Reading a computed minibinder run against an IrrE N-terminal-like domain

The target is an IrrE N-terminal-like domain-containing protein, shown here as a single chain that may be one domain of it: MNEQELIEHIILEIEKYGIEVIGDNSFPLDAVTNNRKKITIFNPTTVKAFKLCHELMHIKNNDSHRIGEYDTTSSQEKRTNKEAIIYLWSLFESEGGSFNYFSLFIDITGCPYDYTYSLVNAIYMEQFAV
The binder is a 79-residue minibinder, and its starting sequence is: RARSSAVRRMVRLLQEASAVLRAILSRGSSKRAKKQAMRYFLAMVAILFTDDDDEDEEEQVERMEELLDELIEVLERAQ

Backbone model:
């Protein structure tokens, strides 16, 4: 699955939650979502699969943002980033991907290299330690 | 399931604002004008993408319309 096919796959997953996904080439942000209002807007020229998958994880977890809310965003965002990487890596593996193609995974998804490397490495250590 | 007509109107306002912002950023506008335009646009984004339990959707539309007017004014001054 190439980058464009992956982005389309993630959009279809978001739409399964009843969310309208709108592309706007002029949009100054990569992607934003309001799960209560059922809308996602993204910039098709800048977005990477990681960012859209990040939005998908917020949708699955029914996360929300409120004006003046304490910054729980840093821990929620970290959990969400981890979940997005795990989702994308599982999809990559299901299509024949492996750790031998780690750089390709980063290139097609835009996942953060160092954190993703540590996370995927830990997943393999956990699998084989059992 | 279905988005309300107010949400659809807010999306249309935001798309129009995106085009106005693009016009401001693509000109030789001052750094101050570009920064002010971005601030107005991000305020519109926050209205639609940050939940506020005390404000109904028609009030949100009115606030977005006001911000779009301000953003258009920045473009007009940059001409």
């Amino acid at each position: 699955m190439n980058e464009q096919e992956l982005i389309e796959h993630i959009i279809l997953e978001i739409e399964k939650y009843g969310i309208e996904v709108i592309g706007d080439n002029s949009f100054p942000l990569d992607a934003v979502t309001n799960n209560r209002k059922k809308i996602t807007i993204f910039n098709p020229t800048t977005v990477k699969a990681f960012k859209l998958c990040h939005e998908l994880m917020h949708i699955k977890n029914n996360d929300s943002h409120r004006i003046g809310e304490y910054d729980t965003t840093s821990s929620q965002e970290k959990r969400t980033n981890k979940e997005a990487i795990i989702y994308l890596w599982s999809l990559f593996e299901s299509e024949g991907g492996s750790f031998n193609y780690f750089s390709l995974f980063i290139d097609i998804t835009g996942c953060p290299y160092d954190y993703t490397y540590s996370l995927v490495n830990a997943i393999y250590m956990e699998q084989f330690a059992v | 399931r279905a988005r309300s007509s107010a949400v659809r109107r807010m999306v249309r306002l935001l798309q129009e604002a995106s085009a106005v912002l693009r016009a401001i950023l693509s000109r030789g506008s001052s750094k101050r004008a570009k920064k002010q335009a971005m601030r107005y646009f991000l305020a519109m984004v926050a209205i639609l993408f940050t939940d506020d339990d005390d404000e109904d959707e028609e009030e949100q539309v009115e606030r977005m319309e006001e911000l779009l007017d301000e953003l258009i004014e920045v473009l007009e001054r940059a001409q």

Everything said here about binding is inferred from scores on predicted structures; neither the structures nor the outcomes have been measured.

The site on the target is a patch of strands with loops at its edges. Its strands offer E20, I22, D24, V32, T33, N34, K38, I39 and I41, and its loops offer G18, S26, F27, P28, L29, R36, K37, S64, H65 and I67. Greasy side chains therefore sit between acidic residues on one side and basic ones on the other. The binder meets this patch with its N-terminal loop, helices 1 and 2, and the acidic loop after helix 2. Helix 3 lies mostly behind them.

The first candidate carries R8K, early in helix 1. In the starting design, R8 makes only marginal contact with the target's E20. The mutation is predicted to be neutral, and the parent stays as it is. K8 has no lasting contact with the target, while the binder's V45 now rests against L29. Lysine keeps the positive charge, which probably explains why so little changes.

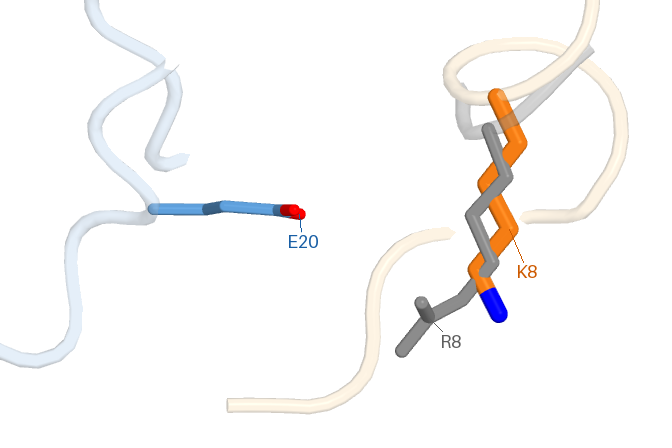
R8K in close-up, with the old side chain in gray, the new one in orange and the target's E20 in blue. Throughout, dashed lines are the polar contacts of just the one model drawn; some don't hold up in repeat predictions, and the text doesn't count them.

The next candidate changes the first residue of the N-terminal loop, R1S. R1 has no lasting contact with the target. This candidate comes out ahead in the prediction and becomes the parent. S1 lightly brushes G18 and K38. One plausible reason is that a positive charge has been removed from the neighborhood of a target lysine.

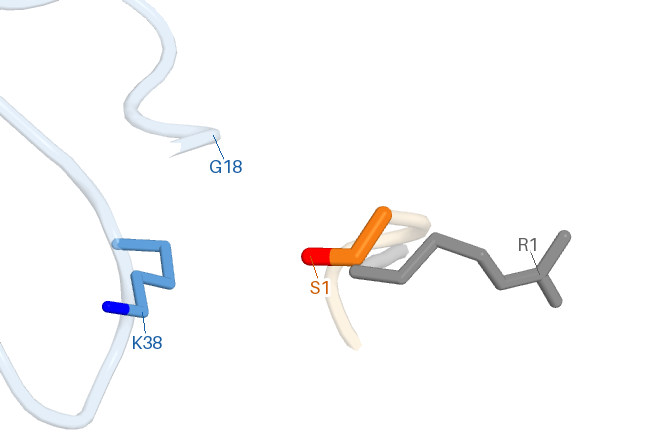
R1S in close-up, with the target's G18 and K38.

Three mutations come together next: S1Y, Q15K and F49M. S1 grazes G18 and K38, and Q15, in helix 1, grazes I22 and D24. F49, at the end of helix 2, lies against V32, T33, N34, I39 and I41. The candidate comes out behind in the prediction and is dropped. Y1 loses its contact, K15 still only skims the strand, and M49 no longer reaches I39 or I41, though its backbone hydrogen-bonds N34. The lost aromatic surface may matter, but the three changes cannot be separated.

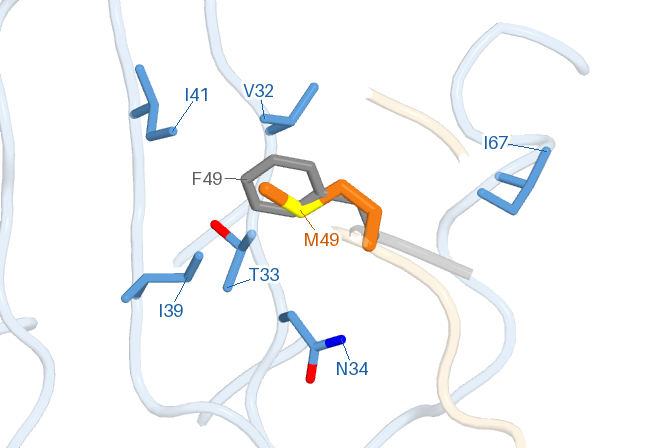
F49M in close-up, with the target's V32, T33, N34, I39, I41 and I67.

R3L and M10Q follow. In the parent, the side chain of R3 hydrogen-bonds the backbone of G18, pairs with the charge of E20 and lies along K38. M10, in helix 1, just reaches K37. Together the two mutations are predicted to stabilize the complex, and they are carried forward. L3 now sits against E20 and I39, and Q10 hydrogen-bonds K37, as does the binder's Q60. The backbones of I47 and L48 also hydrogen-bond K37. Greasy contact with I39 and a polar partner for K37 could both contribute, but neither mutation is tested alone.

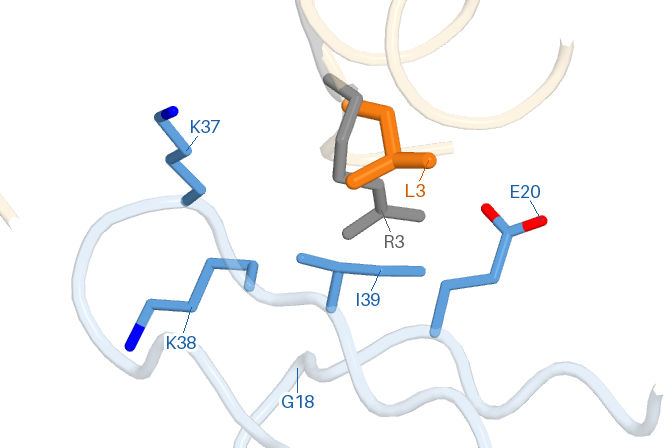
R3L in close-up, with the target's G18, E20, K37, K38 and I39.

D53R falls in the acidic loop after helix 2. D53 forms salt bridges with the target's R36 and R66. Reversing its charge is predicted to be deleterious, and the parent keeps its aspartate. R53 finds no lasting partner, and nearby contacts from L48, D51 and D52 go too. Placing a positive charge near two target arginines is the likely problem.

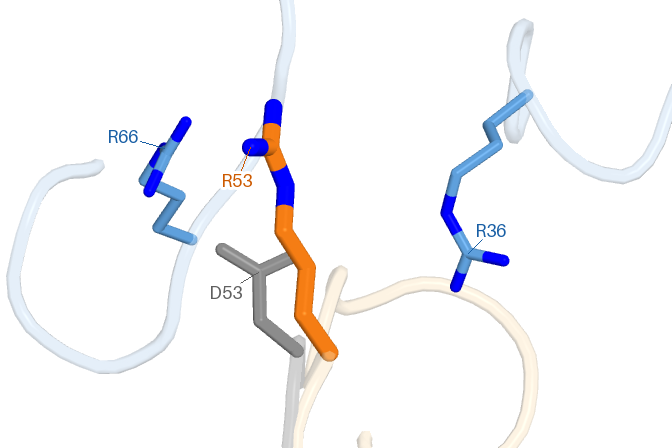
D53R in close-up, with the target's R36 and R66.

A2E returns to the N-terminal loop, where A2 touches G18 only slightly. The prediction barely moves, so the mutation counts as neutral and is not kept. E2 makes no lasting contact with the target. With so little contact before or after, there is little here to shift the result.

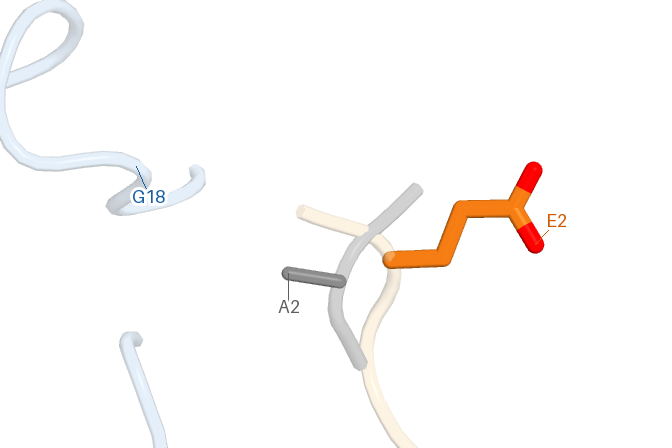
A2E in close-up, with the target's G18.

L48Q and D51V strike two neighboring parts of the interface. L48 lies over K37 near the end of helix 2, and its backbone hydrogen-bonds N34 and K37. D51, in the following loop, hydrogen-bonds N34, pairs with R36 and also touches R66, while its backbone hydrogen-bonds the backbones of H65 and I67. This pair is predicted to destabilize the complex severely, and it is rejected. The model no longer places either new residue reliably, so no new contacts can be read. Losing a greasy residue and an acidic one together is a reasonable suspect, though the blame cannot be divided.

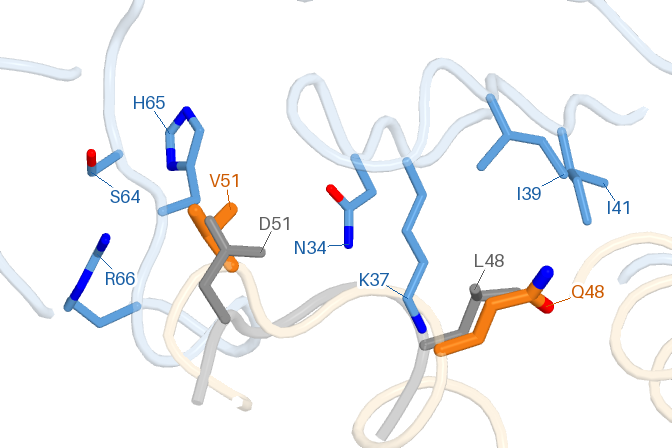
D51V and L48Q in close-up, with the target's N34, K37, I39, I41, S64, H65 and R66.

L48E changes the same helix 2 position alone. As before, L48 covers K37 and uses its backbone to hydrogen-bond N34 and K37. The candidate falls far behind the parent in the prediction and is discarded. Yet E48 keeps both backbone hydrogen bonds and gains a salt bridge with K37. Elsewhere, L14 loses F27, and T50 loses H65 and I67. The new charge pair evidently does not compensate in the model, perhaps because this spot favors a greasy side chain over a charged one.

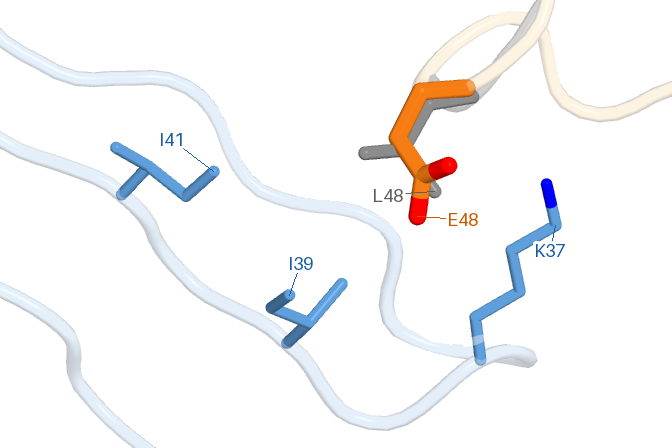
L48E in close-up, with the target's K37, I39 and I41.

R8Q revisits helix 1. In the current parent, R8 forms a salt bridge with E20. Replacing it with glutamine comes out behind in the prediction, so arginine stays. Q8 has no lasting contact with the target. Glutamine is polar but uncharged, so it cannot replace the attraction to E20, which is the simplest explanation.

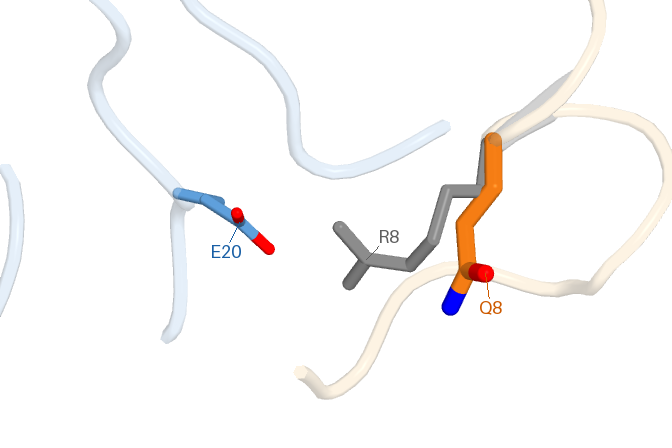
R8Q in close-up, with the target's E20.

A2N, Q15L and V61A arrive as a set. A2 only skims G18, Q15 makes slight contact with I22 and D24, and V61, in helix 3, does not touch the target. The set is predicted to be beneficial and becomes the new parent. The side chain of N2 hydrogen-bonds the backbone of G18, L15 settles against D24, and A61 remains away from the target. The firmer contacts at positions 2 and 15 may help, but the gain cannot be assigned to either one.

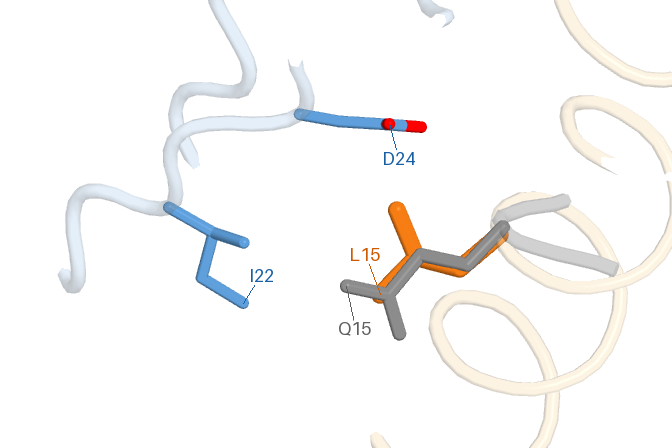
Q15L in close-up, with the target's I22 and D24.

V20T, T50G and D53R are tried together on this parent. V20, in helix 1, has no target contact, and T50, in the loop after helix 2, rests on I67. D53 no longer has a lasting partner in this model. The combination is predicted to be neutral, and the parent is unchanged. G50 gives up the contact with I67 but makes a backbone hydrogen bond to N34, while D51 loses its own bond to N34. R53 sits close to R36, a like charge. With D53 already unpaired, there was no salt bridge left to break, which may explain why this swap costs less here.

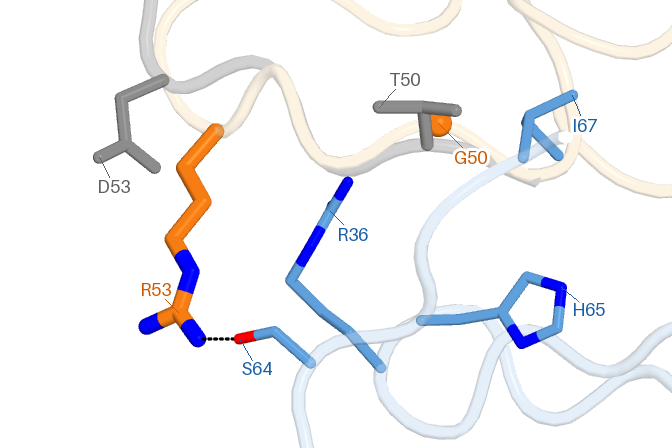
T50G and D53R in close-up, with the target's R36, S64, H65 and I67.

R22K, R39E and A46E come next. R22, in helix 1, hydrogen-bonds S26 and lies against it, while R39 and A46, in helix 2, have no lasting target contact. The candidate and its parent are level in the prediction, and the mutations are not adopted. K22 stays against S26 without the hydrogen bond, E39 remains clear of the target, and E46 lightly meets I67. S1 also loses its hydrogen bond to E20. Lysine keeps the charge and much of the reach of arginine, which fits a small effect at position 22.

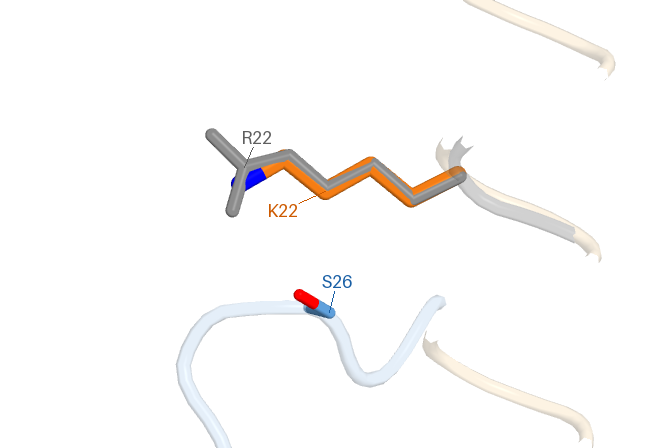
R22K in close-up, with the target's S26.

L14M is a conservative change in helix 1, where L14 sits against F27. It is predicted to be neutral, and leucine remains in the parent. M14 turns to I41 instead, and S18 moves in against F27. One greasy side chain has replaced another, so a similar result is unsurprising.

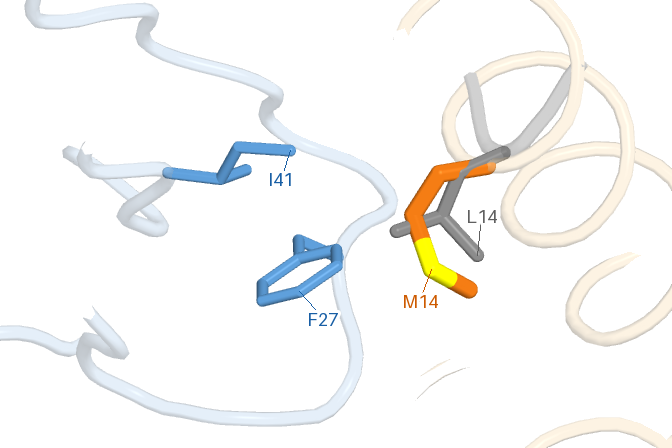
L14M in close-up, with the target's F27 and I41.

L21I, A46G and L48M form another set. L21, in helix 1, rests on P28, and A46 has no lasting contact. L48 covers K37 and holds N34 and K37 through its backbone. No meaningful difference from the parent is predicted, and the set is left behind. I21 keeps P28, G46 still touches nothing, and M48 keeps its backbone bonds while moving its side chain onto I39. S18 exchanges its hydrogen bonds to the backbones of S26 and F27 for contact with both residues. At 21 and 48, the replacements are still greasy, which fits the small change.

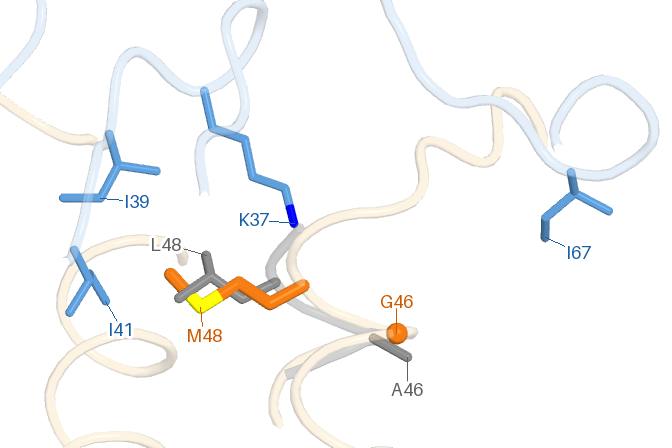
L48M and A46G in close-up, with the target's K37, I39, I41 and I67.

S1N, V7A and F49N alter both ends of the contact surface. S1 hydrogen-bonds E20, V7, in helix 1, lies on K37, and F49 covers V32, T33, N34 and I41. The candidate is predicted to be strongly deleterious and goes no further. N1 only grazes G18 and E20, A7 loses K37, and N49 has just slight contact with T33, N34 and H65. Swapping a large aromatic for a small polar residue is a likely contributor, but all three mutations weaken contacts and none is isolated.

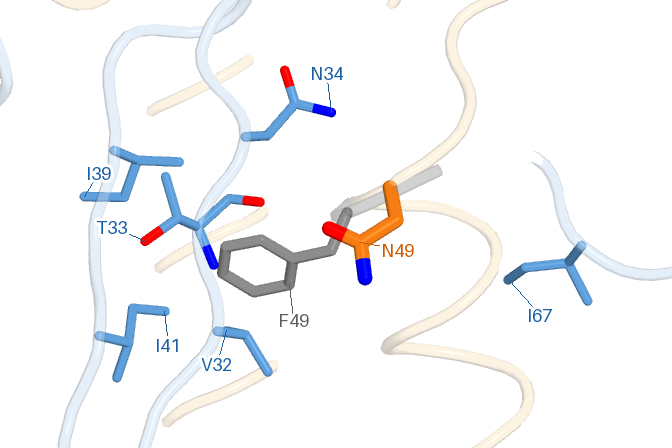
F49N in close-up, with the target's V32, T33, N34, I39, I41 and I67.

V11A trims a helix 1 side chain that sits against I39. The prediction calls it neutral, and valine is retained. A11 has only slight contact with I22 and I39. The contacts alone would suggest some loss, so they do not explain why none appears; the valine may simply contribute little.

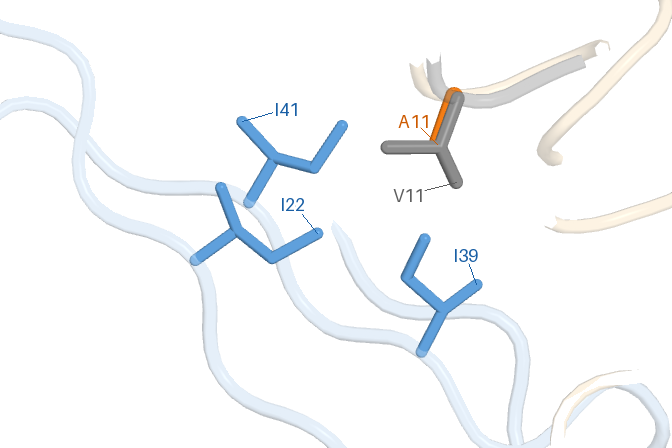
V11A in close-up, with the target's I22, I39 and I41.

E76R reverses a charge in helix 3, where E76 has no lasting target contact. It too is predicted to be neutral, and the parent stands. R76 also stays clear of the target, although S18 gains contact with F27. Distance from the interface is the likely reason for the small effect.

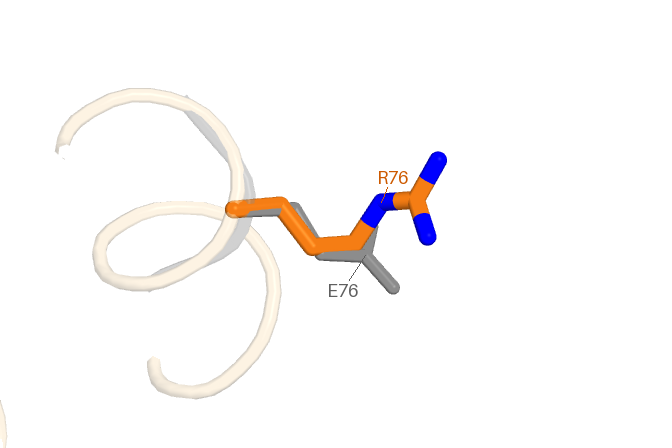
E76R in close-up, with no target residue close enough to be drawn.

The best design overall is therefore the parent set by A2N, Q15L and V61A, which also carries R1S, R3L and M10Q. It is predicted to be far better than the starting design, with a confidently modelled interface: SNLSSAVRRQVRLLLEASAVLRAILSRGSSKRAKKQAMRYFLAMVAILFTDDDDEDEEEQAERMEELLDELIEVLERAQ

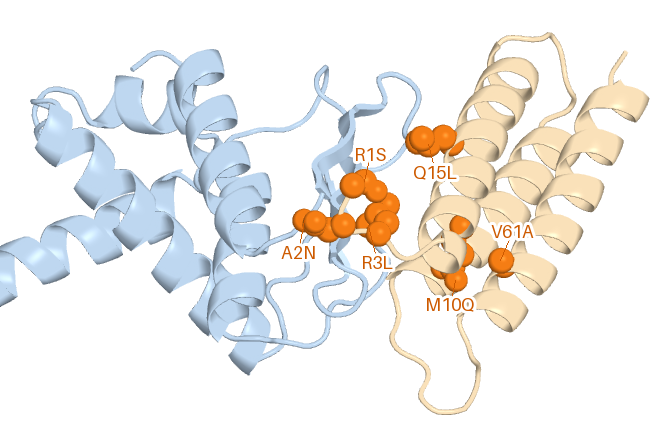
The whole final complex, with the target in pale blue, the binder in pale orange and the side chains that differ from the start as orange spheres.

What the predictions favor is a greasy core with matched polar contacts around it. Position 48 has the clearest evidence: leucine suits it, methionine is tolerated within a neutral set, and glutamate alone is strongly disfavored despite its salt bridge with K37. Position 49 appears to want a large aromatic side chain over V32, T33, N34 and I41, though both replacements came with other mutations. Positions 14 and 21 accept another greasy residue against F27 and P28, while position 11 tolerates trimming to alanine.

Near E20, position 8 favors a positive charge: lysine is neutral in the starting design, and glutamine is worse in a later one. Leucine at 3 and 15, asparagine at 2 and glutamine at 10 belong to predicted improvements, but only as parts of sets. Serine at 1 has direct support over arginine.

Near R36 and R66, a basic residue at 53 is best avoided when aspartate is pairing with them; the penalty is not seen when that pairing is already absent. D51 probably deserves to be kept for its contacts with N34, though its replacement was never tested alone. Changes far from the target, such as the one at 76, offer little leverage. Above all, a new salt bridge is not worth having if it puts a charge where the interface wants a greasy side chain.